Biochemist: The target is a DUF551 domain-containing protein from Bacillales: MELIKSDQVNAEEWNNVFSLEDCPPLNMKVLAFHDSQIFIGFFEKDGDGYCWRLENGDSIQWVDTFEVESWLDIVNE

The starting nanobody, numbered sequentially like the target, is: QVQLQESGGGLVQAGGSLRLSCAASGSIANALLTGWYRQAPGKQRELVAAILRMGATKYANSVKGRFTISRDNAANTVYLQMNSLKPEDTAVYYCNVRLKSGSYRSDDYWGQGTQVTVSS

Here is the predicted structure of the unmutated complex.
Amino acid sequence: MELIKSDQVNAEEWNNVFSLEDCPPLNMKVLAFHDSQIFIGFFEKDGDGYCWRLENGDSIQWVDTFEVESWLDIVNE
Amino acid sequence: QVQLQESGGGLVQAGGSLRLSCAASGSIANALLTGWYRQAPGKQRELVAAILRMGATKYANSVKGRFTISRDNAANTVYLQMNSLKPEDTAVYYCNVRLKSGSYRSDDYWGQGTQVTVSS
């Protein structure tokens, strides 16, 4: 179970993605902001490039590295 | 694909202001990122300012508080307002737009640059 303090989940604490250096470590489970929605996301290597795997219930989609505008570390306390 | 044309550069005294414009040949409303880079002679191209599709901005530390990036999607134009200019701001300024180019792919497009020269 992940415990996230309510005052730490607003957009000000999210990691904005301007470049590859802003992405999380590969395959780390994070919250990913995409298309005005929040998903469970994983930043993945795809051949010579990168992409995100986003989960929404029992469906999975892959999107371009830069279609995830921001992400938030899932922190247990 | 898109073509980008910068304008608004020139010679200005230190402390002065310039507004750069970047006109795009096509829609930039869904651009993943739009931004400005600069390159001084003998130096690497560096980020000056960028704005994400939904509005988050990033500035180089050296320009924070002096430069403002903005975007007019209806005009397909990106702006850089440069205030309190310093001689170290002298460089060629390049417009950059990142567009989705396919599944899991994006491409960066660049203008040809506009010279900004700040005299002391």
């Amino acid at each position: 179970m992940e415990l996230i303090k309510s005052d730490q989940v607003n957009a000000e604490e999210w990691n904005n993605v301007f470049s590859l250096e802003d992405c999380p470590p590969l395959n780390m489970k994070v919250l990913a902001f995409h298309d005005s929605q929040i998903f469970i996301g994983f930043f993945e290597k795809d051949g010579d490039g990168y992409c995100w795997r986003l989960e929404n219930g029992d469906s999975i989609q892959w999107v371009d590295t830069f279609e995830v505008e921001s992400w938030l570390d899932i922190v247990n306390e | 694909q898109v073509q980008l044309q910068e304008s608004g550069g020139g010679l200005v005294q230190a402390g002065g202001s310039l507004r750069l414009s970047c006109a795009a040949s096509g829609s930039i409303a869904n651009a993943l990122l739009t931004g400005w880079y600069r390159q001084a002679p003998g130096k690497q191209r560096e980020l000056v300012a960028a704005i994400l599709r939904m509005g988050a901005t990033k500035y180089a530390n050296s320009v924070k508080g002096r430069f403002t990036i903005s975007r007019d999607n209806a005009a397909n134009t990106v702006y850089l307002q440069m205030n309190s200019l310093k001689p170290e701001d002298t460089a060629v300024y390049y417009c950059n737009v990142r567009l989705k180019s396919g599944s899991y792919r994006s491409d960066d497009y660049w203008g040809q640059g506009t010279q900004v020269t700040v005299s002391s």

Structural biologist: All structures and outcomes here come from computation, and no affinity is measured.

Biochemist: What does A50Q+R98Q do to the nanobody?

Structural biologist: It is predicted to be severely damaging, and no reliable complex emerges. In the parent sequence, A50 in CDR2 rests against target F18, while R98 in CDR3 hydrogen-bonds to the F18 backbone and contacts target F66. Glutamine may be too bulky at 50 or too short at 98.

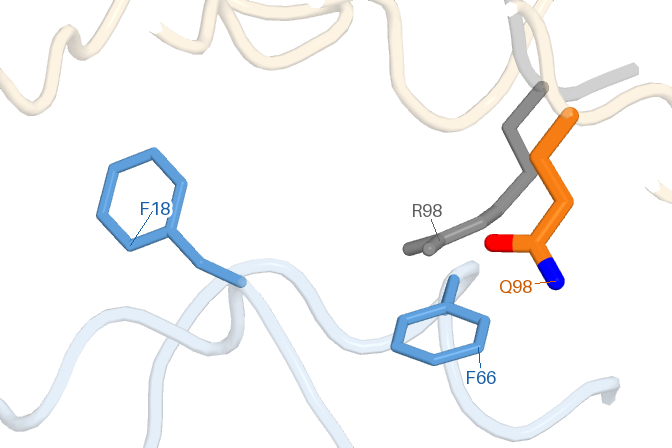
R98Q near target F18 and F66, with the old side chain gray, the new one orange and target residues blue. Here and below, any dashes link polar atoms that lie close in one sampled model; the discussion ignores those that don't recur across predictions.

Biochemist: And L52T+S106Y?

Structural biologist: That is computed to be highly unfavorable, with no dependable docking. L52 in CDR2 lies against target V17, F18 and E69, and S106 in CDR3 hydrogen-bonds to target D64. Threonine offers less nonpolar surface, and tyrosine probably cannot put its hydroxyl where serine does.

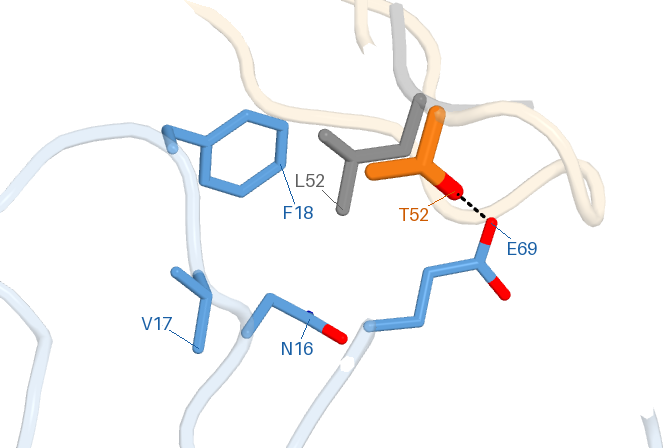
L52T with target V17, F18 and E69.

Biochemist: What about A56G+K100S+R105S+S106Y?

Structural biologist: This design is predicted to be harmful, and its placement is uncertain. A56 only grazes the target, but the CDR3 changes remove the K100 salt bridge to target E67, the R105 bridge to target D46, and the serine that bonds to D64. Losing partners for these acidic residues is a plausible cause.

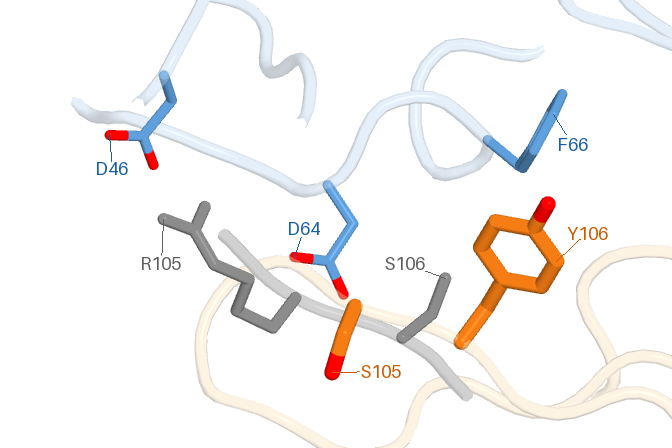
S106Y and R105S with target D46, D64 and F66.

Biochemist: How does M54R+R105Y fare?

Structural biologist: It is computed to be unfavorable. R54 keeps methionine's packing and backbone hydrogen bond with target E69, but Y105 gives up the D46 bridge and the backbone bond to D64. Binder K58 gains a bridge to target D22, which apparently does not compensate, and binder L32 and Y104 lose contact with target E67 and V63, respectively.

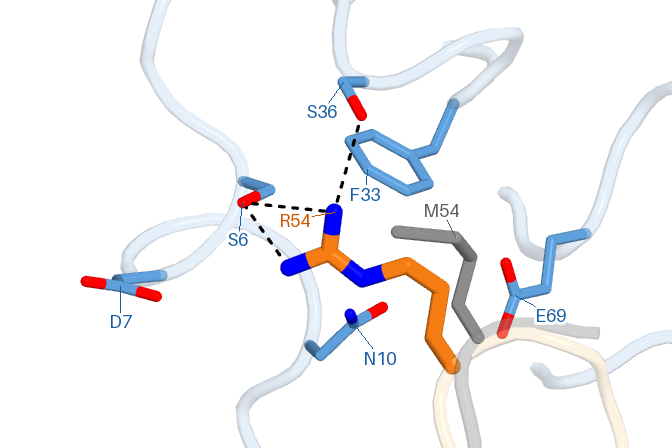
M54R with target F33, S36 and E69.

Biochemist: Take L32G+M54V.

Structural biologist: The prediction is that it is very damaging, leaving no trustworthy binding mode. L32 in CDR1 normally covers target F66 and E67, which glycine has no side chain to do. Valine may also fit against E69 less well than the longer methionine.

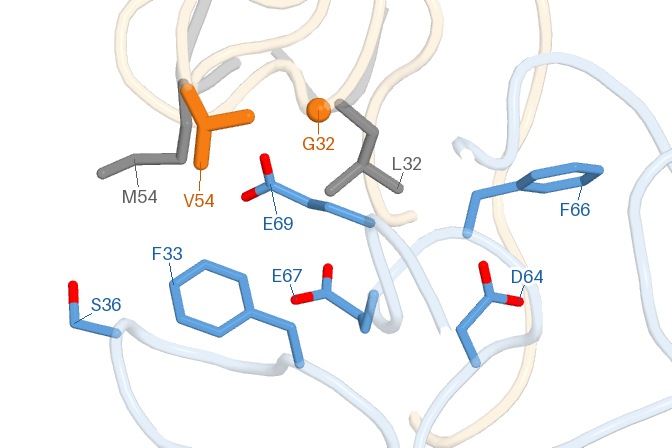
M54V and L32G with target F33, F66, E67 and E69.

Biochemist: And L32V+A56S+R98I+Y104L?

Structural biologist: It is predicted to be strongly harmful, and the complex cannot be placed reliably. The marginal A56 aside, these changes shorten the side chains contacting target F66 and replace the CDR3 ring lying on target C51, W62 and V63. Isoleucine also cannot donate arginine's side-chain hydrogen bond. Any of these could matter.

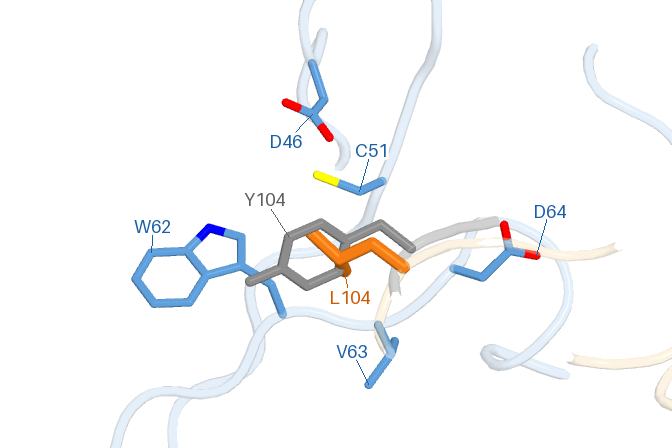
Y104L with target C51, W62 and V63.

Biochemist: What happens with S101T+Y104K?

Structural biologist: That is predicted to be highly advantageous, and it becomes the parent sequence. Position 101 makes no consistent contact either way. K104 preserves the packing on target C51, W62 and V63 and adds a salt bridge to D46. Lysine plausibly suits this spot because its hydrocarbon stem covers the nonpolar patch while its charged tip reaches the acid, though it is not tested apart from S101T. Binder R105 now just brushes D64.

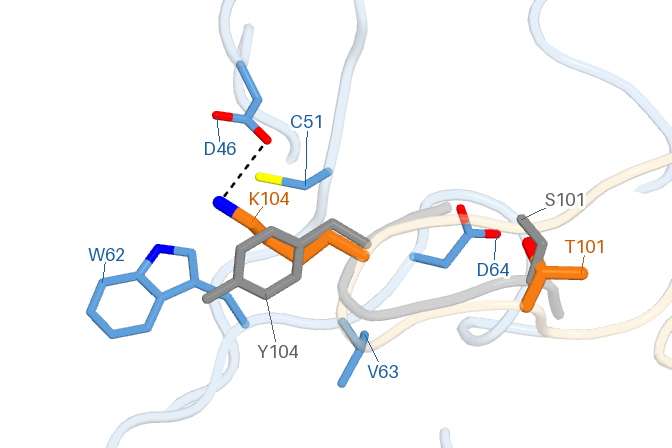
Y104K and S101T with target D46, C51, W62 and V63.

Biochemist: From that parent sequence, what does L32Y+R98K do?

Structural biologist: It is computed to be unfavorable. Y32 extends to target E69 and K98 still meets F66, but the hydrogen bond to the F18 backbone disappears. Contacts form elsewhere, including binder M54 with target F33, while L52 leaves V17 and K104 leaves V63. Lysine may be unable to reproduce arginine's bonding geometry.

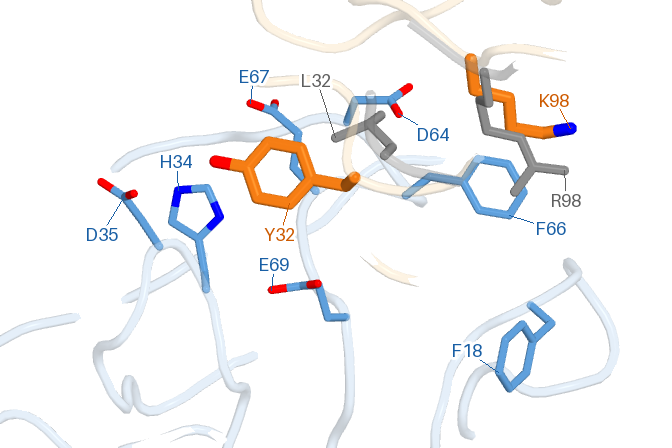
L32Y and R98K with target F18, F66, E67 and E69.

Biochemist: And L32Y+T57Y?

Structural biologist: This pair is predicted to be damaging. Y32 contacts target F66 and E67 just as leucine does, and position 57 in CDR2 goes from skimming F18 to lying against target S6 and D7. These contacts do not explain the decline.

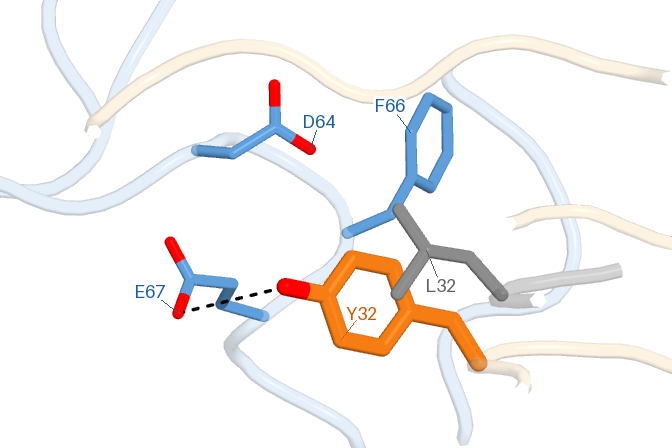
L32Y with target D64, F66 and E67.

Biochemist: What about L32W+K104Y?

Structural biologist: It is computed to be markedly unfavorable. W32 adds contact with target E69, but restoring tyrosine at 104 forfeits the D46 bridge and the C51 contact. That fits a preference for lysine there, although tryptophan may share the blame.

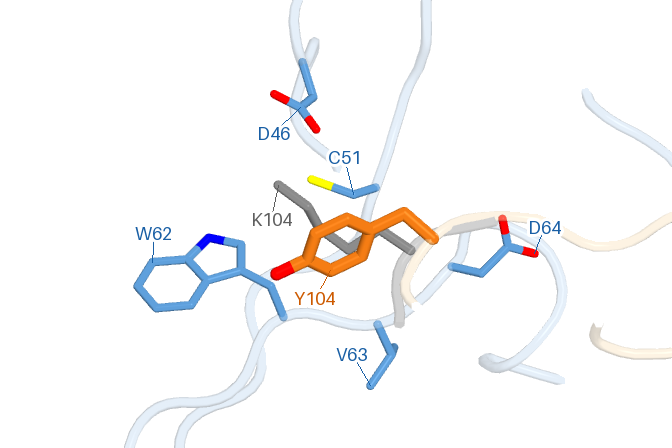
K104Y with target D46, C51, W62 and V63.

Biochemist: How about L32F+L33T+T57Y+R105Y?

Structural biologist: The combination is predicted to be very harmful. F32 retains leucine's partners, Y57 stays marginal, and Y105 gains a hydrogen bond to the target's D46 backbone. However, T33 in CDR1 hardly reaches target F18, where leucine packs well. Binder L52 also loses V17, M54 its bond to E69, and K104 its C51 contact, suggesting a general loosening.

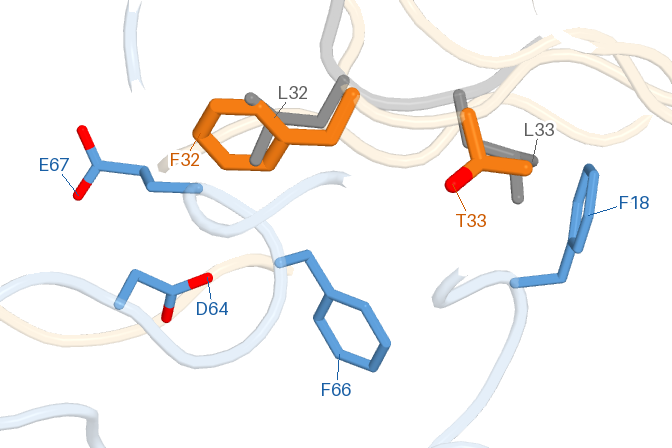
L32F and L33T with target F18, F66 and E67.

Biochemist: What comes of L52I+R98W?

Structural biologist: It is predicted to be heavily damaging. Isoleucine, branched closer to the backbone, trades target V17 for E69. W98 touches F66 but lacks the F18 backbone bond, and binder M54 loses its bond to E69. Added packing by binder L32, L33 and M54 seems not to replace those interactions.

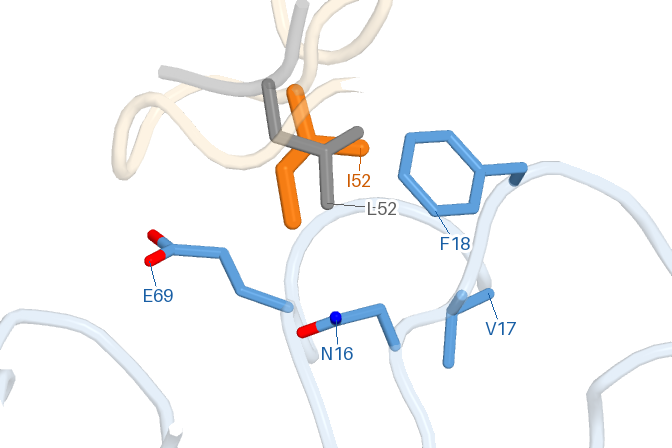
L52I with target N16, V17, F18 and E69.

Biochemist: And R53L+T57I+S103F+R105H?

Structural biologist: This design is predicted to be helpful, and it takes over as the parent sequence. H105 makes a backbone hydrogen bond to target D64, which arginine had been only brushing. Meanwhile, L53 in CDR2 loses arginine's backbone bond to E69, and I57 and F103 barely reach F18 and W62, respectively. The D64 bond may contribute, but no single change can be credited.

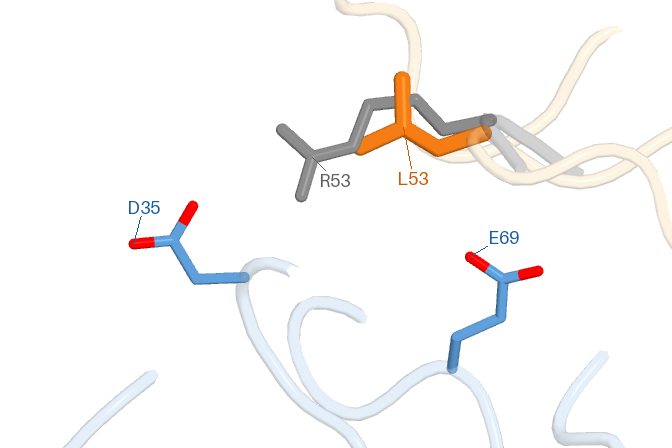
R53L with target D35 and E69.

Biochemist: On that background, what does L53F+I57L+F103L+K104P do?

Structural biologist: It is computed to be extremely unfavorable, with no credible complex. Positions 53, 57 and 103 are peripheral, so K104P is the natural suspect. Proline cannot bridge to target D46, has little reach across C51, W62 and V63, and may distort CDR3.

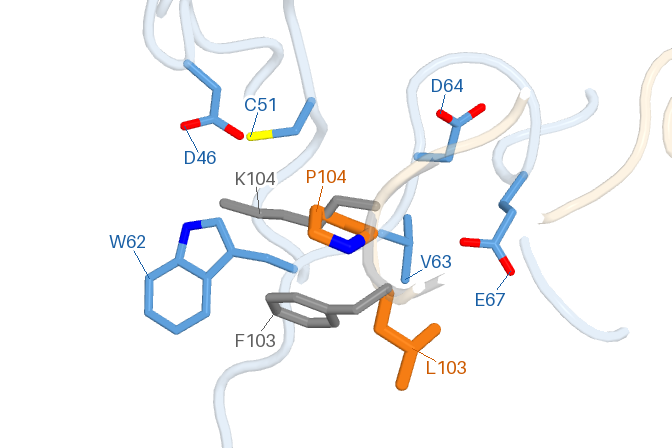
K104P and F103L with target D46, C51, W62 and V63.

Biochemist: What about L32K+L52K+A56R+I57V?

Structural biologist: Those changes are predicted to be severely harmful, and the docking becomes unreliable. Positions 56 and 57 make only glancing contact, but L32 and L52 lie against target F66 and F18, respectively. Despite the acids nearby, placing charges beside those rings is probably costly.

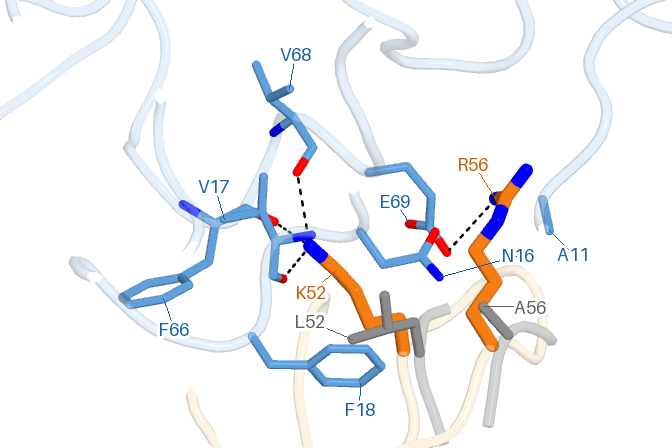
L52K and A56R with target V17, F18 and E69.

Biochemist: And L32K+L33F?

Structural biologist: That is computed to be strongly unfavorable. K32 still lies on target F66 and E67 but gains no salt bridge, and F33 of the binder scarcely meets target F18. The R98 bond to F18 and the S106 backbone bond to D64 also vanish. With both threonine and phenylalanine missing F18, leucine's shape appears to matter at 33.

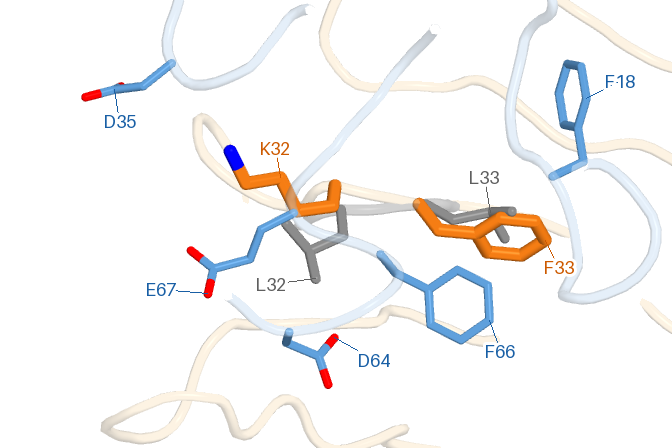
L32K and L33F with target F18, F66 and E67.

Biochemist: How does A50I+A56Y turn out?

Structural biologist: It is predicted to be very damaging. I50 still contacts target F18, and Y56 goes beyond alanine's light touch to pack on target N10, N16 and F18. Yet binder L33 shifts from F18 to F66, and R98 loses its hydrogen bond. The extra bulk may crowd established partners away from F18.

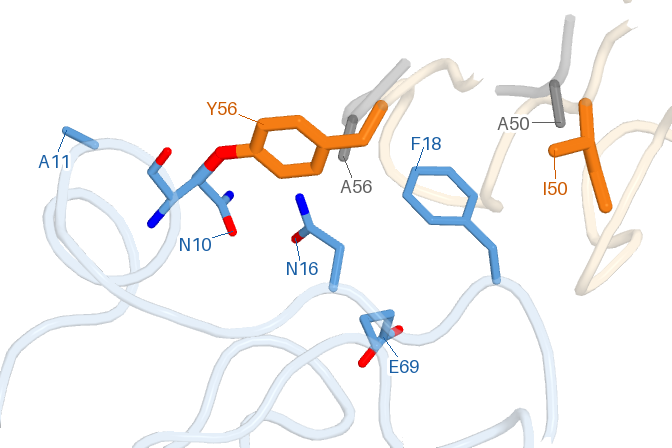
A56Y and A50I with target N10, N16 and F18.

Biochemist: And L52I+M54L+I57P+K104L?

Structural biologist: This set is computed to be highly unfavorable. I52 again misses target V17, L54 keeps target F33 but loses E69, and P57 has no stable contact. L104 covers C51, W62 and V63 without bridging to D46, which suggests, amid the other losses, that packing alone is insufficient there.

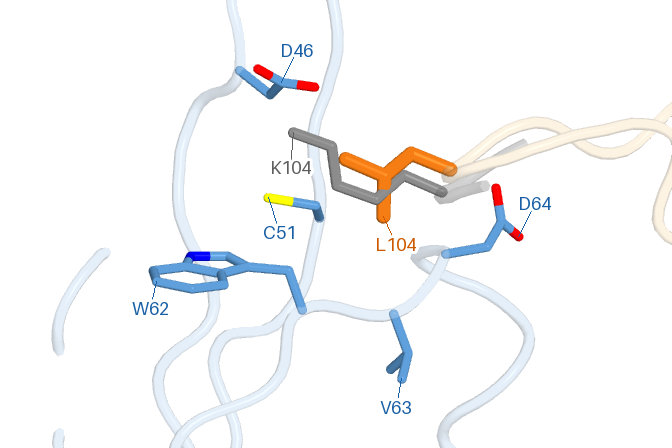
K104L with target D46, C51, W62 and V63.

Biochemist: Which design comes out best overall?

Structural biologist: The one carrying R53L+T57I+S101T+S103F+Y104K+R105H, which is predicted to be highly advantageous relative to the start and has a confidently modelled interface: QVQLQESGGGLVQAGGSLRLSCAASGSIANALLTGWYRQAPGKQRELVAAILLMGAIKYANSVKGRFTISRDNAANTVYLQMNSLKPEDTAVYYCNVRLKTGFKHSDDYWGQGTQVTVSS

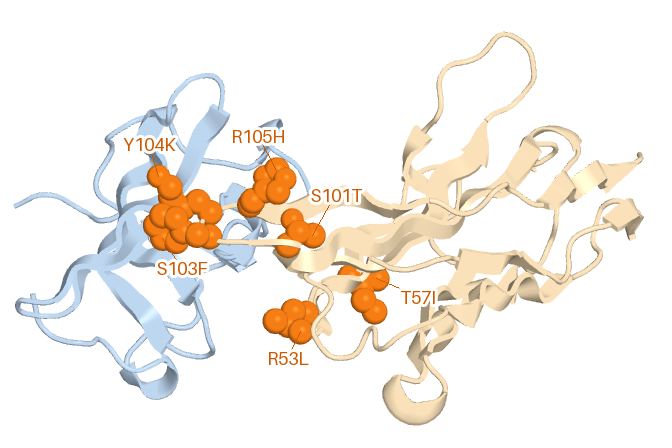
The final complex, with the target pale blue, the binder pale orange and side chains that differ from the start as orange spheres.

Biochemist: So what does this target want from a binder?

Structural biologist: The predictions favor a snug fit around its aromatic residues, with polar partners for the neighboring acids. Target F18 is surrounded by binder L33, a small A50, L52 and the stem of K58, with arginine at 98 bonding to its backbone. Binder L32 and R98 cover target F66, and M54 meets target F33 and E69.

In CDR3, they favor lysine at 100 for target E67, hydrogen bonds from H105 and a small S106 to target D64, and lysine at 104 to cover C51, W62 and V63 while pairing with D46.

They disfavor added bulk around F18, replacing the leucines at 32, 33 and 52, and giving up R98 or the charge at 104, even when new packing appears. Because every design combines changes, each preference for an individual position remains an inference.